# Fitting a minibinder to a surface loop of a DinB family protein

A site made largely of loop poses an awkward chemical problem. Its nonpolar side chains lie among exposed backbone groups and charged residues, so a binder must cover the greasy patches without stripping water from polar atoms that it cannot pair. The target here was such a site on a DinB family protein from a Planctomycetota bacterium, and the binder was a 75-residue minibinder. All structures and binding outcomes below came from computation rather than measurement.

Target sequence: MRDEILNGFEIERRRLRAVLQGVPSSCWAEQPAGLVNHAAWTVGHLAVSMEAIGGELGLAPWLDAPWRARHGQGSSPVAIRAAYPESPMLFDTFDGGADRVVTAVRGMPDEAWRGPLPDERHHATYPSLAHAVLHVLVGHTAFHVGQVGAWAQALRAWHARHA

Starting binder sequence: MPKPHISEAALRFVQQIADDLVANPNNPEAHYIIRRMAPDDAGFFREVTREAYRRGLISRRGRDTVLETTARLRA

This is the structural model for those sequences.
């Protein structure tokens, strides 16, 4: 099932870019229709999620503390564009993390893959490392792609009405 | 696009900027952010700063440091 998980993740990586295609970086911190999570936060948050699962796969951290504070678990988006990196950096950081994680998954021994996560706090949620990787790469990514896709639709509708 | 009402997220953002600038008036992350704000963002940022002070979330020194730094960097 490792290959199916990695293929599903690649589909969601492509979907992320597709739903944001044509949205100028200058708009990525807007909150149309009262939506809280905007594109800059979402892509930065997905990058933090790659670092988090990377740790369970044995990877050393690669993001800095300001990035985690701005985009990580428990953070909330602010409607100030300058608080967030530009869209190329957000995409590159997510994709760089994603590539690290894909490589680590492919290299994971079968015993560790089917075994428990190093972090015992997650054992009640994830019966194995494979379950956690499935959720984080596919489930969590697809959730945020769907959410930011709806955000992009609301943004386009607002701009079309005020053109 | 109109800015949203002043949220808890916006207040926490300003608190962090105020703490950073009080600790180091030349904090590079705070300076980078303030310099690059669009005019509407800068207006909203000032509103949130004043509201954070009114709510007791930042000190008078914190408020003054943020507002003075914003005016200086954006002149």

In the starting model, the binder's first three helices and a connecting loop gathered around the target's S76 to A83 stretch, with R70 at one side. The binder's N-terminal tail reached target E30, P32, A79 and W158. Each design was made by mutating the running best and was compared with it.

## Design 1: F13N

F13N was evaluated for its effect on binding, and the prediction was strongly unfavorable. In the binder's first helix, F13 had rested against target R70, V78, I80 and A83. With asparagine, no reliable complex emerged. A small polar amide probably could not replace a ring that covered so much nonpolar surface.

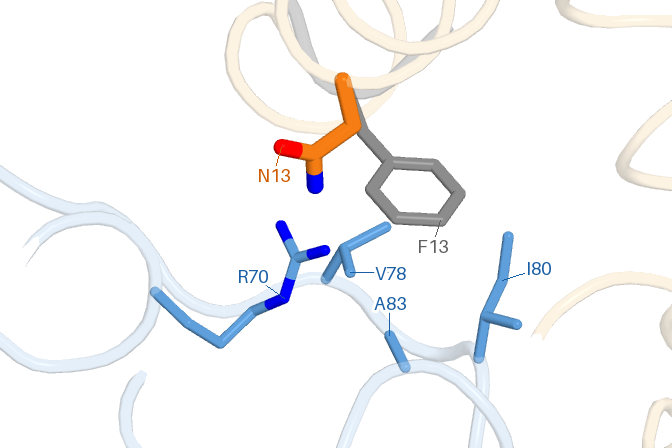
F13N overlaid on the earlier pose beside target R70, V78, I80 and A83, with the old side chain gray, the new one orange and target residues blue. Only one of the repeated predictions is pictured each time, with dashes for its possible hydrogen bonds; the text counts only contacts that most of the models share.

## Design 2: F44W

Predicted affinity for F44W was severely compromised. Binder F44, in the third helix, had touched target I80, whereas the tryptophan variant could not be placed with confidence. Both residues are aromatic, so the likely difficulty was the size or shape of the indole. The starting design stayed in place.

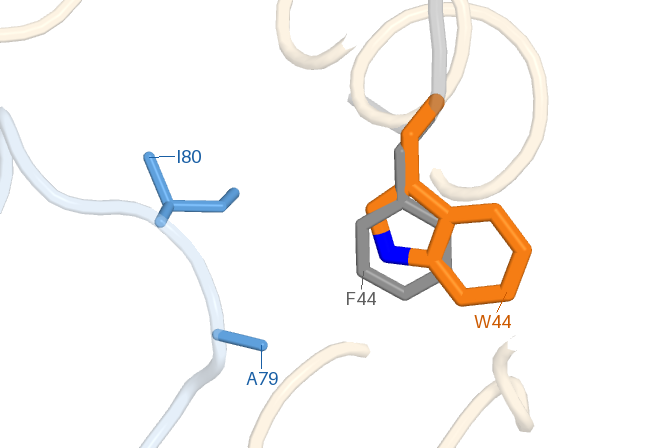
F44W overlaid on the earlier pose, with target A79 and I80.

## Design 3: P4F

When P4F was made, modelled binding fell sharply. P4, in the binder's tail, had lain against target A79, and the variant had no dependable binding mode. The mutation both freed the backbone and added a bulky ring, which may have been hard to accommodate here. It was discarded.

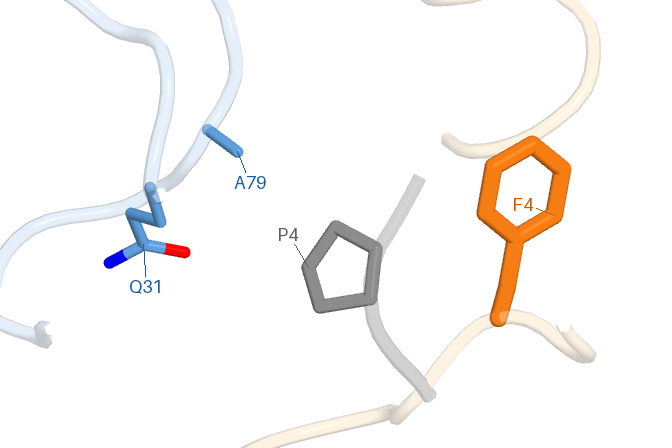
P4F with target Q31 and A79.

## Design 4: D41N

The computed verdict on D41N was strongly unfavorable. In the binder's third helix, D41 had touched target I80 and hydrogen-bonded to the backbone of R81. Asparagine is almost the same size, yet its complex was too uncertain to interpret. This suggested a need for the carboxylate, a stronger hydrogen-bond acceptor than a neutral amide, and D41 was retained.

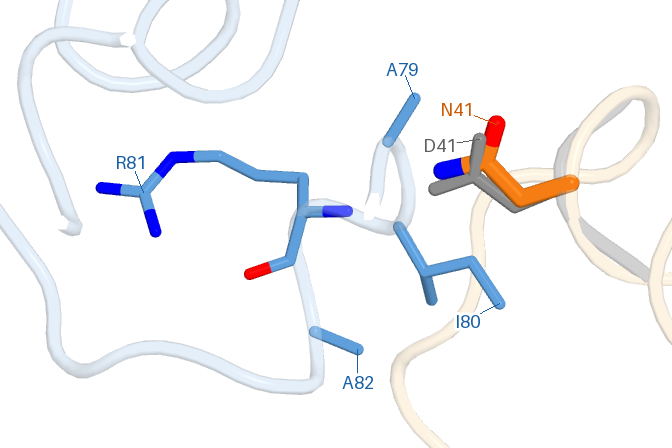
D41N overlaid on the earlier pose, with target A79, I80, R81 and A82.

## Design 5: A10D

For A10D, predicted affinity improved. The alanine in the binder's first helix had only grazed target V78, but aspartate formed a hydrogen bond to the backbone of target A79. Loops often leave backbone NH groups unpaired, and a short carboxylate suits them well.

Elsewhere, binder D41 gained contact with target R81 and a bond to the A82 backbone, while binder F44 reached target A79. Binder K3 lost its bond to that alanine's backbone, and binder M37 left target I80. A10D became the running best.

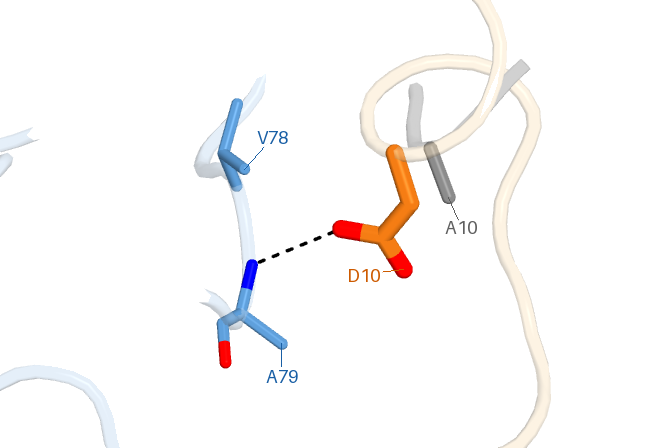
A10D with target V78 and A79.

## Design 6: E29F

With E29F, expected binding dropped steeply. E29, in the binder's second helix, had made no lasting contact with the target. The new ring merely brushed target R70, and binder F45 lost its contact with target I80. These small changes did not readily explain so large a decline, and the mutation was dropped.

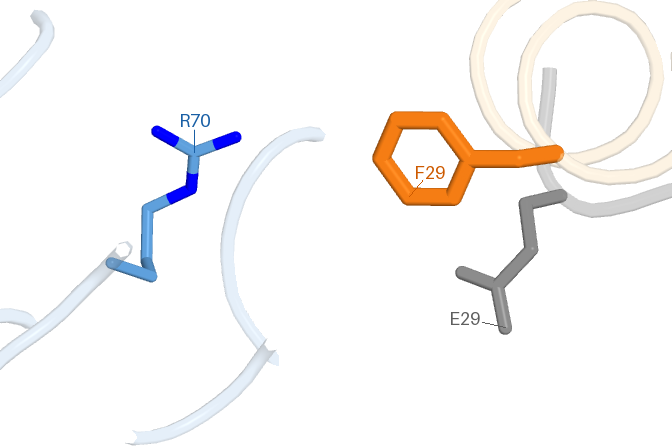
E29F with target R70.

## Design 7: F13D

F13D was assessed next, and the prediction was strongly unfavorable. Replacing the binder's ring against target R70, V78, I80 and A83 left no credible pose. Although aspartate might in principle pair with the arginine, the rest of this patch is hydrophobic. As with asparagine, the loss of broad nonpolar coverage was the likely cause.

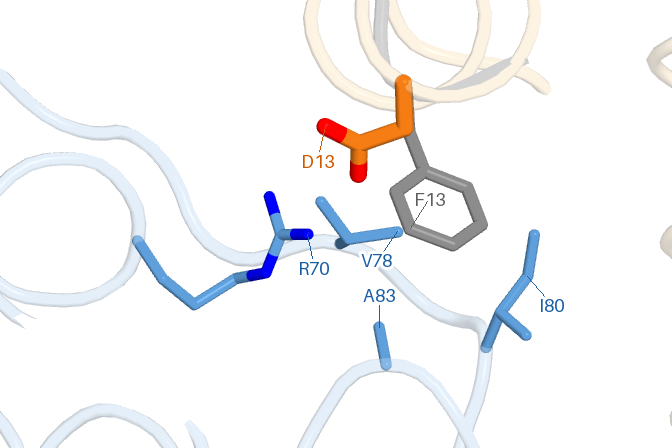
F13D overlaid on the earlier pose, with target R70, V78, I80 and A83.

## Design 8: T69I

Predicted affinity for T69I was essentially unaltered. Neither threonine nor isoleucine at this position in the binder's fourth helix engaged the target consistently, so the added hydrophobicity had no evident partner. A10D remained the running best.

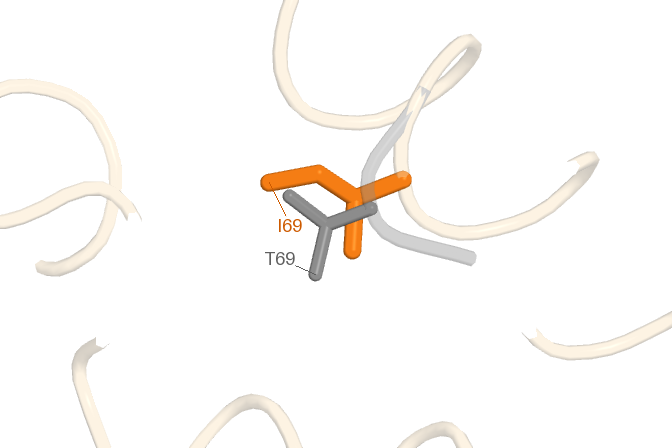
T69I, with no target residue near enough to draw.

## Design 9: I33V/F44I/F45W

When I33V/F44I/F45W was introduced, modelled binding went down sharply. Binder V33 still met target A82, and binder W45 still met target I80, but I44 lost the contacts that phenylalanine had made with target A79 and I80. Binder D41 also lost its hold on target I80 and the R81 backbone, and binder M1 left target E30. The third helix appeared less well seated, although no single mutation could be blamed. All three were discarded.

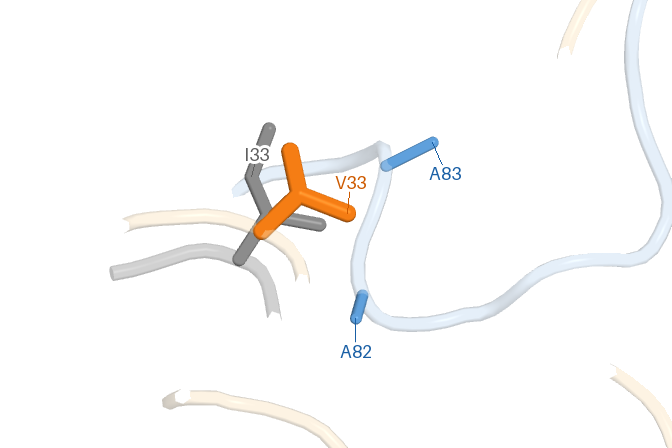
I33V with target A82 and A83.

## Design 10: N24D

The computed effect of N24D was neutral. This binder loop position had no persistent target contact before or after, so the new charge presumably faced solvent. The mutation was not carried forward.

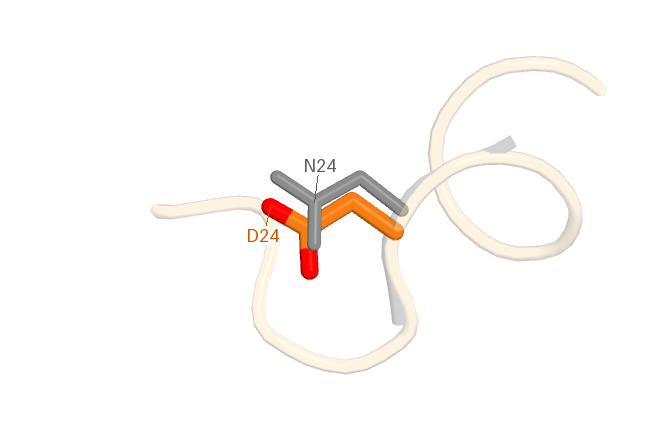
N24D, with no target residue near enough to draw.

## Design 11: P2Y

For P2Y, expected affinity was about the same. Tyrosine in the binder's tail lay against target W158, as proline had. Binder M1 lost contact with target E30, and binder F45 with target I80, at no clear net cost. The position evidently tolerated a larger ring without benefiting from it, and the running best was unchanged.

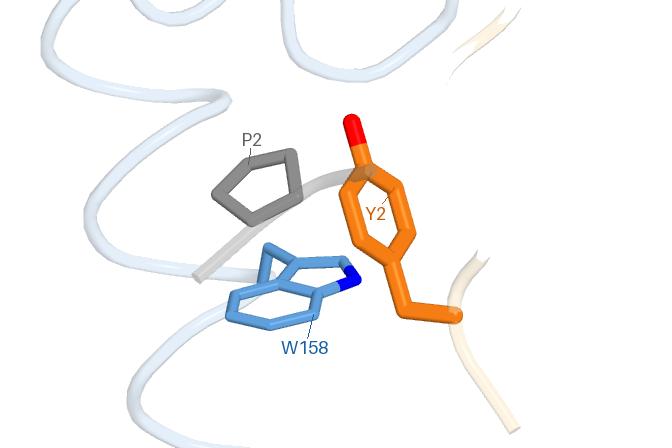
P2Y with target W158, the old binder overlaid on the new pose.

## Design 12: F13I

With F13I, predicted binding fell a long way. No trustworthy complex remained once isoleucine replaced the binder's ring against target R70, V78, I80 and A83. Because isoleucine is nonpolar, polarity alone could not account for the results at this position. Together, the three substitutions pointed to the reach and flat face of phenylalanine, which was kept.

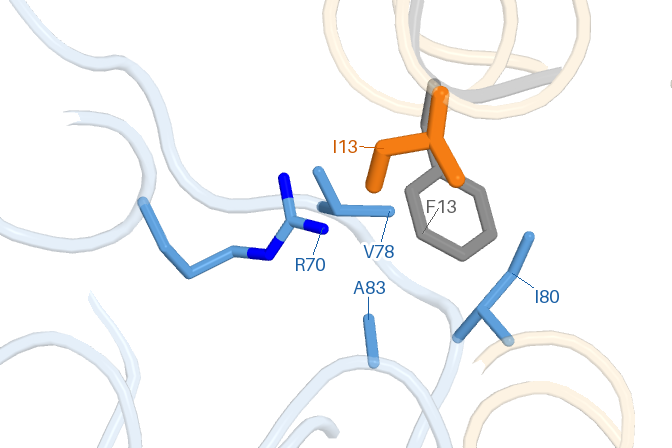
F13I overlaid on the earlier pose, with target R70, V78, I80 and A83.

## Design 13: P4E/A9G/G62E

P4E/A9G/G62E was evaluated, and the prediction was favorable. In the binder's first helix, A9 had rested against target S76, whereas G9 formed a hydrogen bond to it through its own backbone. Removing the methyl group may have allowed a closer approach. Binder E4 gave up proline's contact with target A79, and position 62, in the fourth helix, stayed out of contact.

Binder K3 now touched target A79, and binder M37 returned to target I80, while the extra contacts that D41 and F44 had gained with A10D disappeared. The benefit could not be assigned to one mutation, but proline was evidently not indispensable at position 4. All three joined A10D in the running best.

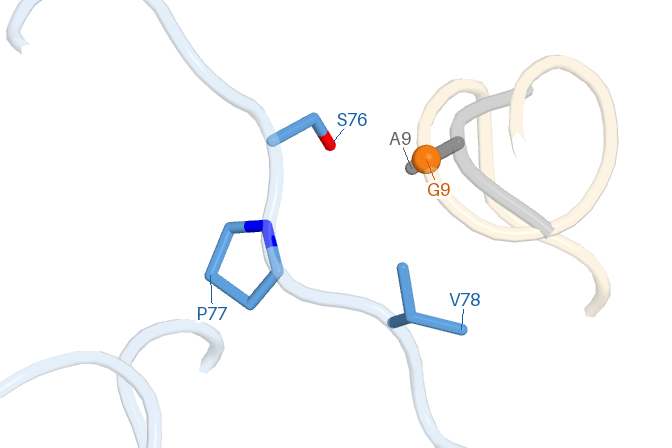
A9G with target S76, P77 and V78.

## Design 14: D10M

Predicted affinity for D10M was badly compromised. Methionine lay against target V78 and I80 but could not keep aspartate's bond to the A79 backbone. Binder R12 gained a hydrogen bond to target S76, and binder I33 reached target A83. Against this, the binder lost G9's bond to target S76, R36's salt bridge to target E86 and F44's contact with target I80. Like the earlier comparison with alanine, this suggested that the position served best as a polar partner for the backbone. D10 stayed.

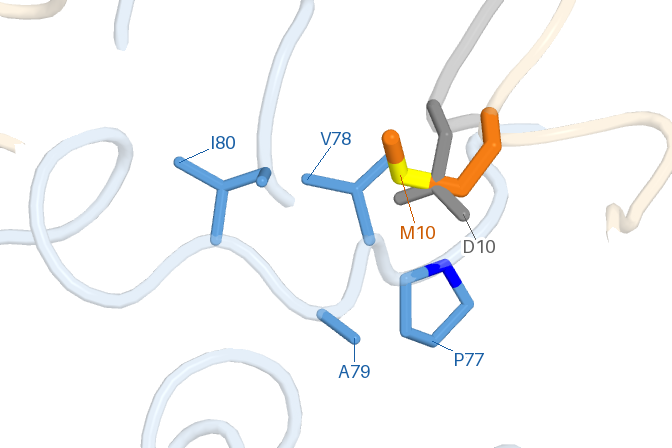
D10M with target P77, V78, A79 and I80.

## Design 15: M37R

When M37R was made, computed binding dropped heavily. M37, in the loop before the binder's third helix, had leaned on target I80, and the arginine variant gave no convincing pose. A positive charge was probably ill suited to a spot beside that isoleucine and near target R81. The mutation was rejected.

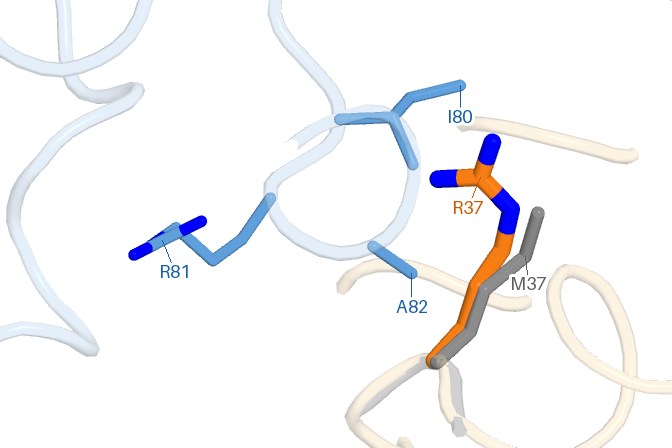
M37R overlaid on the earlier pose, with target I80, R81 and A82.

## Design 16: P2A/R36L/F45L

The modelled outcome of P2A/R36L/F45L was strongly unfavorable. Binder P2 had only skimmed target W158, binder R36 in the second helix had touched target A82 and formed a salt bridge with E86, and binder F45 had met target I80. The variant could not be positioned reliably. Losing the ion pair and shrinking the ring were both plausible causes, but their effects could not be separated. None of the three was kept.

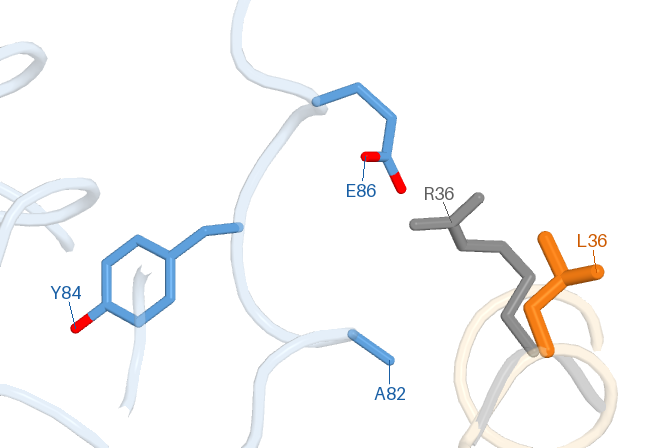
R36L overlaid on the earlier pose, with target A82, Y84 and E86.

## Design 17: I33L

For I33L, predicted affinity was much as before. Leucine in the binder's second helix touched target A82 just as isoleucine had, suggesting that this contact was insensitive to where the side chain branched. The running best kept I33.

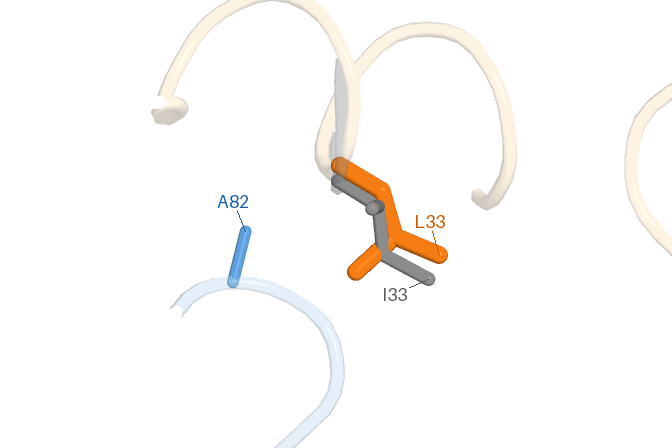
I33L with target A82.

## Design 18: F44L

With F44L, expected binding went down. Leucine kept the contact with target I80 and added one with A79. Binder M37 moved from target I80 to A82, while binder D41 gained contact with target R81 and a bond to the A82 backbone. The added contacts did not translate into a better prediction. Considered alongside tryptophan and the isoleucine-containing design, this suggested that phenylalanine had the best-fitting shape, and it was retained.

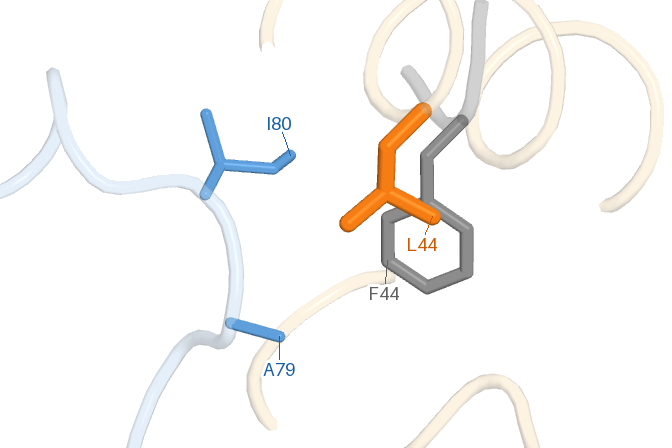
F44L with target A79 and I80.

## Design 19: E8S/D10N/F45H

E8S/D10N/F45H was assessed, and the prediction was strongly unfavorable. Binder S8 lost glutamate's glancing contact with target S76, and binder H45 no longer engaged target I80. Binder N10 preserved the hydrogen bond to the target A79 backbone, but the binder shifted and G9 lost its bond to target S76. Keeping the bond at position 10 was thus insufficient, although the individual costs remained unknown. The design was set aside.

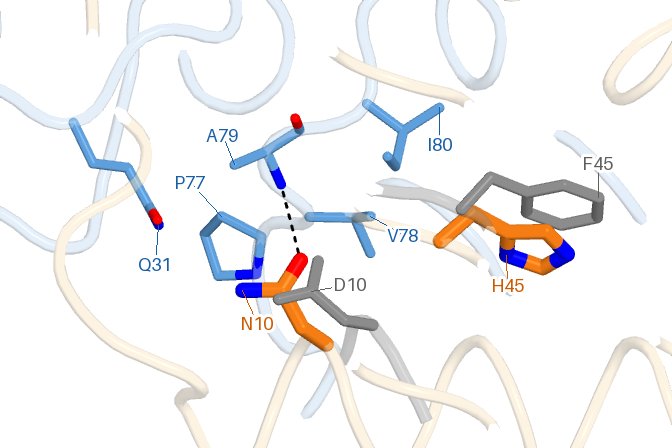
D10N and F45H with target Q31, P77, V78, A79 and I80.

## The final design: P4E/A9G/A10D/G62E

The best design overall was design 13. It was predicted to bind far better than the starting binder, and its interface was modelled with confidence.

Final binder sequence: MPKEHISEGDLRFVQQIADDLVANPNNPEAHYIIRRMAPDDAGFFREVTREAYRRGLISRRERDTVLETTARLRA

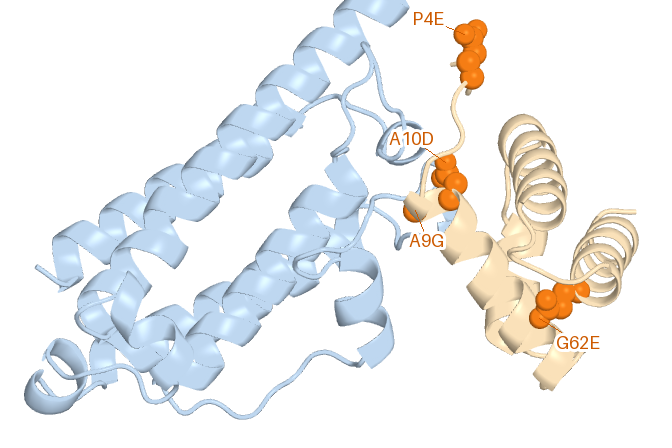
The final complex, with the target pale blue, the binder pale orange and side chains that differ from the start shown as orange spheres.

## What this target wants from a binder

The predictions favored a close-fitting nonpolar cluster around target I80, supplied by binder F13, M37, F44 and F45. Phenylalanine was preferred to every alternative tried at 13 and 44. The case for F45 was less certain, since it was only changed in combination. At binder position 33, either isoleucine or leucine served against target A82.

They also favored short carboxylates facing the target backbone, with binder D10 bonding to A79 and D41 to R81. Binder G9 added a backbone bond to target S76, though its contribution was never isolated. Around this core, binder Q16 bonded to target R70, binder R36 and K3 formed salt bridges with target E86 and E30 respectively, and binder M1 met target E30, P32 and W158. None of these four was tested alone.

The changes to avoid, according to the models, were a charge at binder position 37, neutralizing D41, methionine at 10, reshaping the rings at 13 or 44, and phenylalanine at 4 or 29. Single mutations away from the interface, at 24 and 69, offered no predicted gain.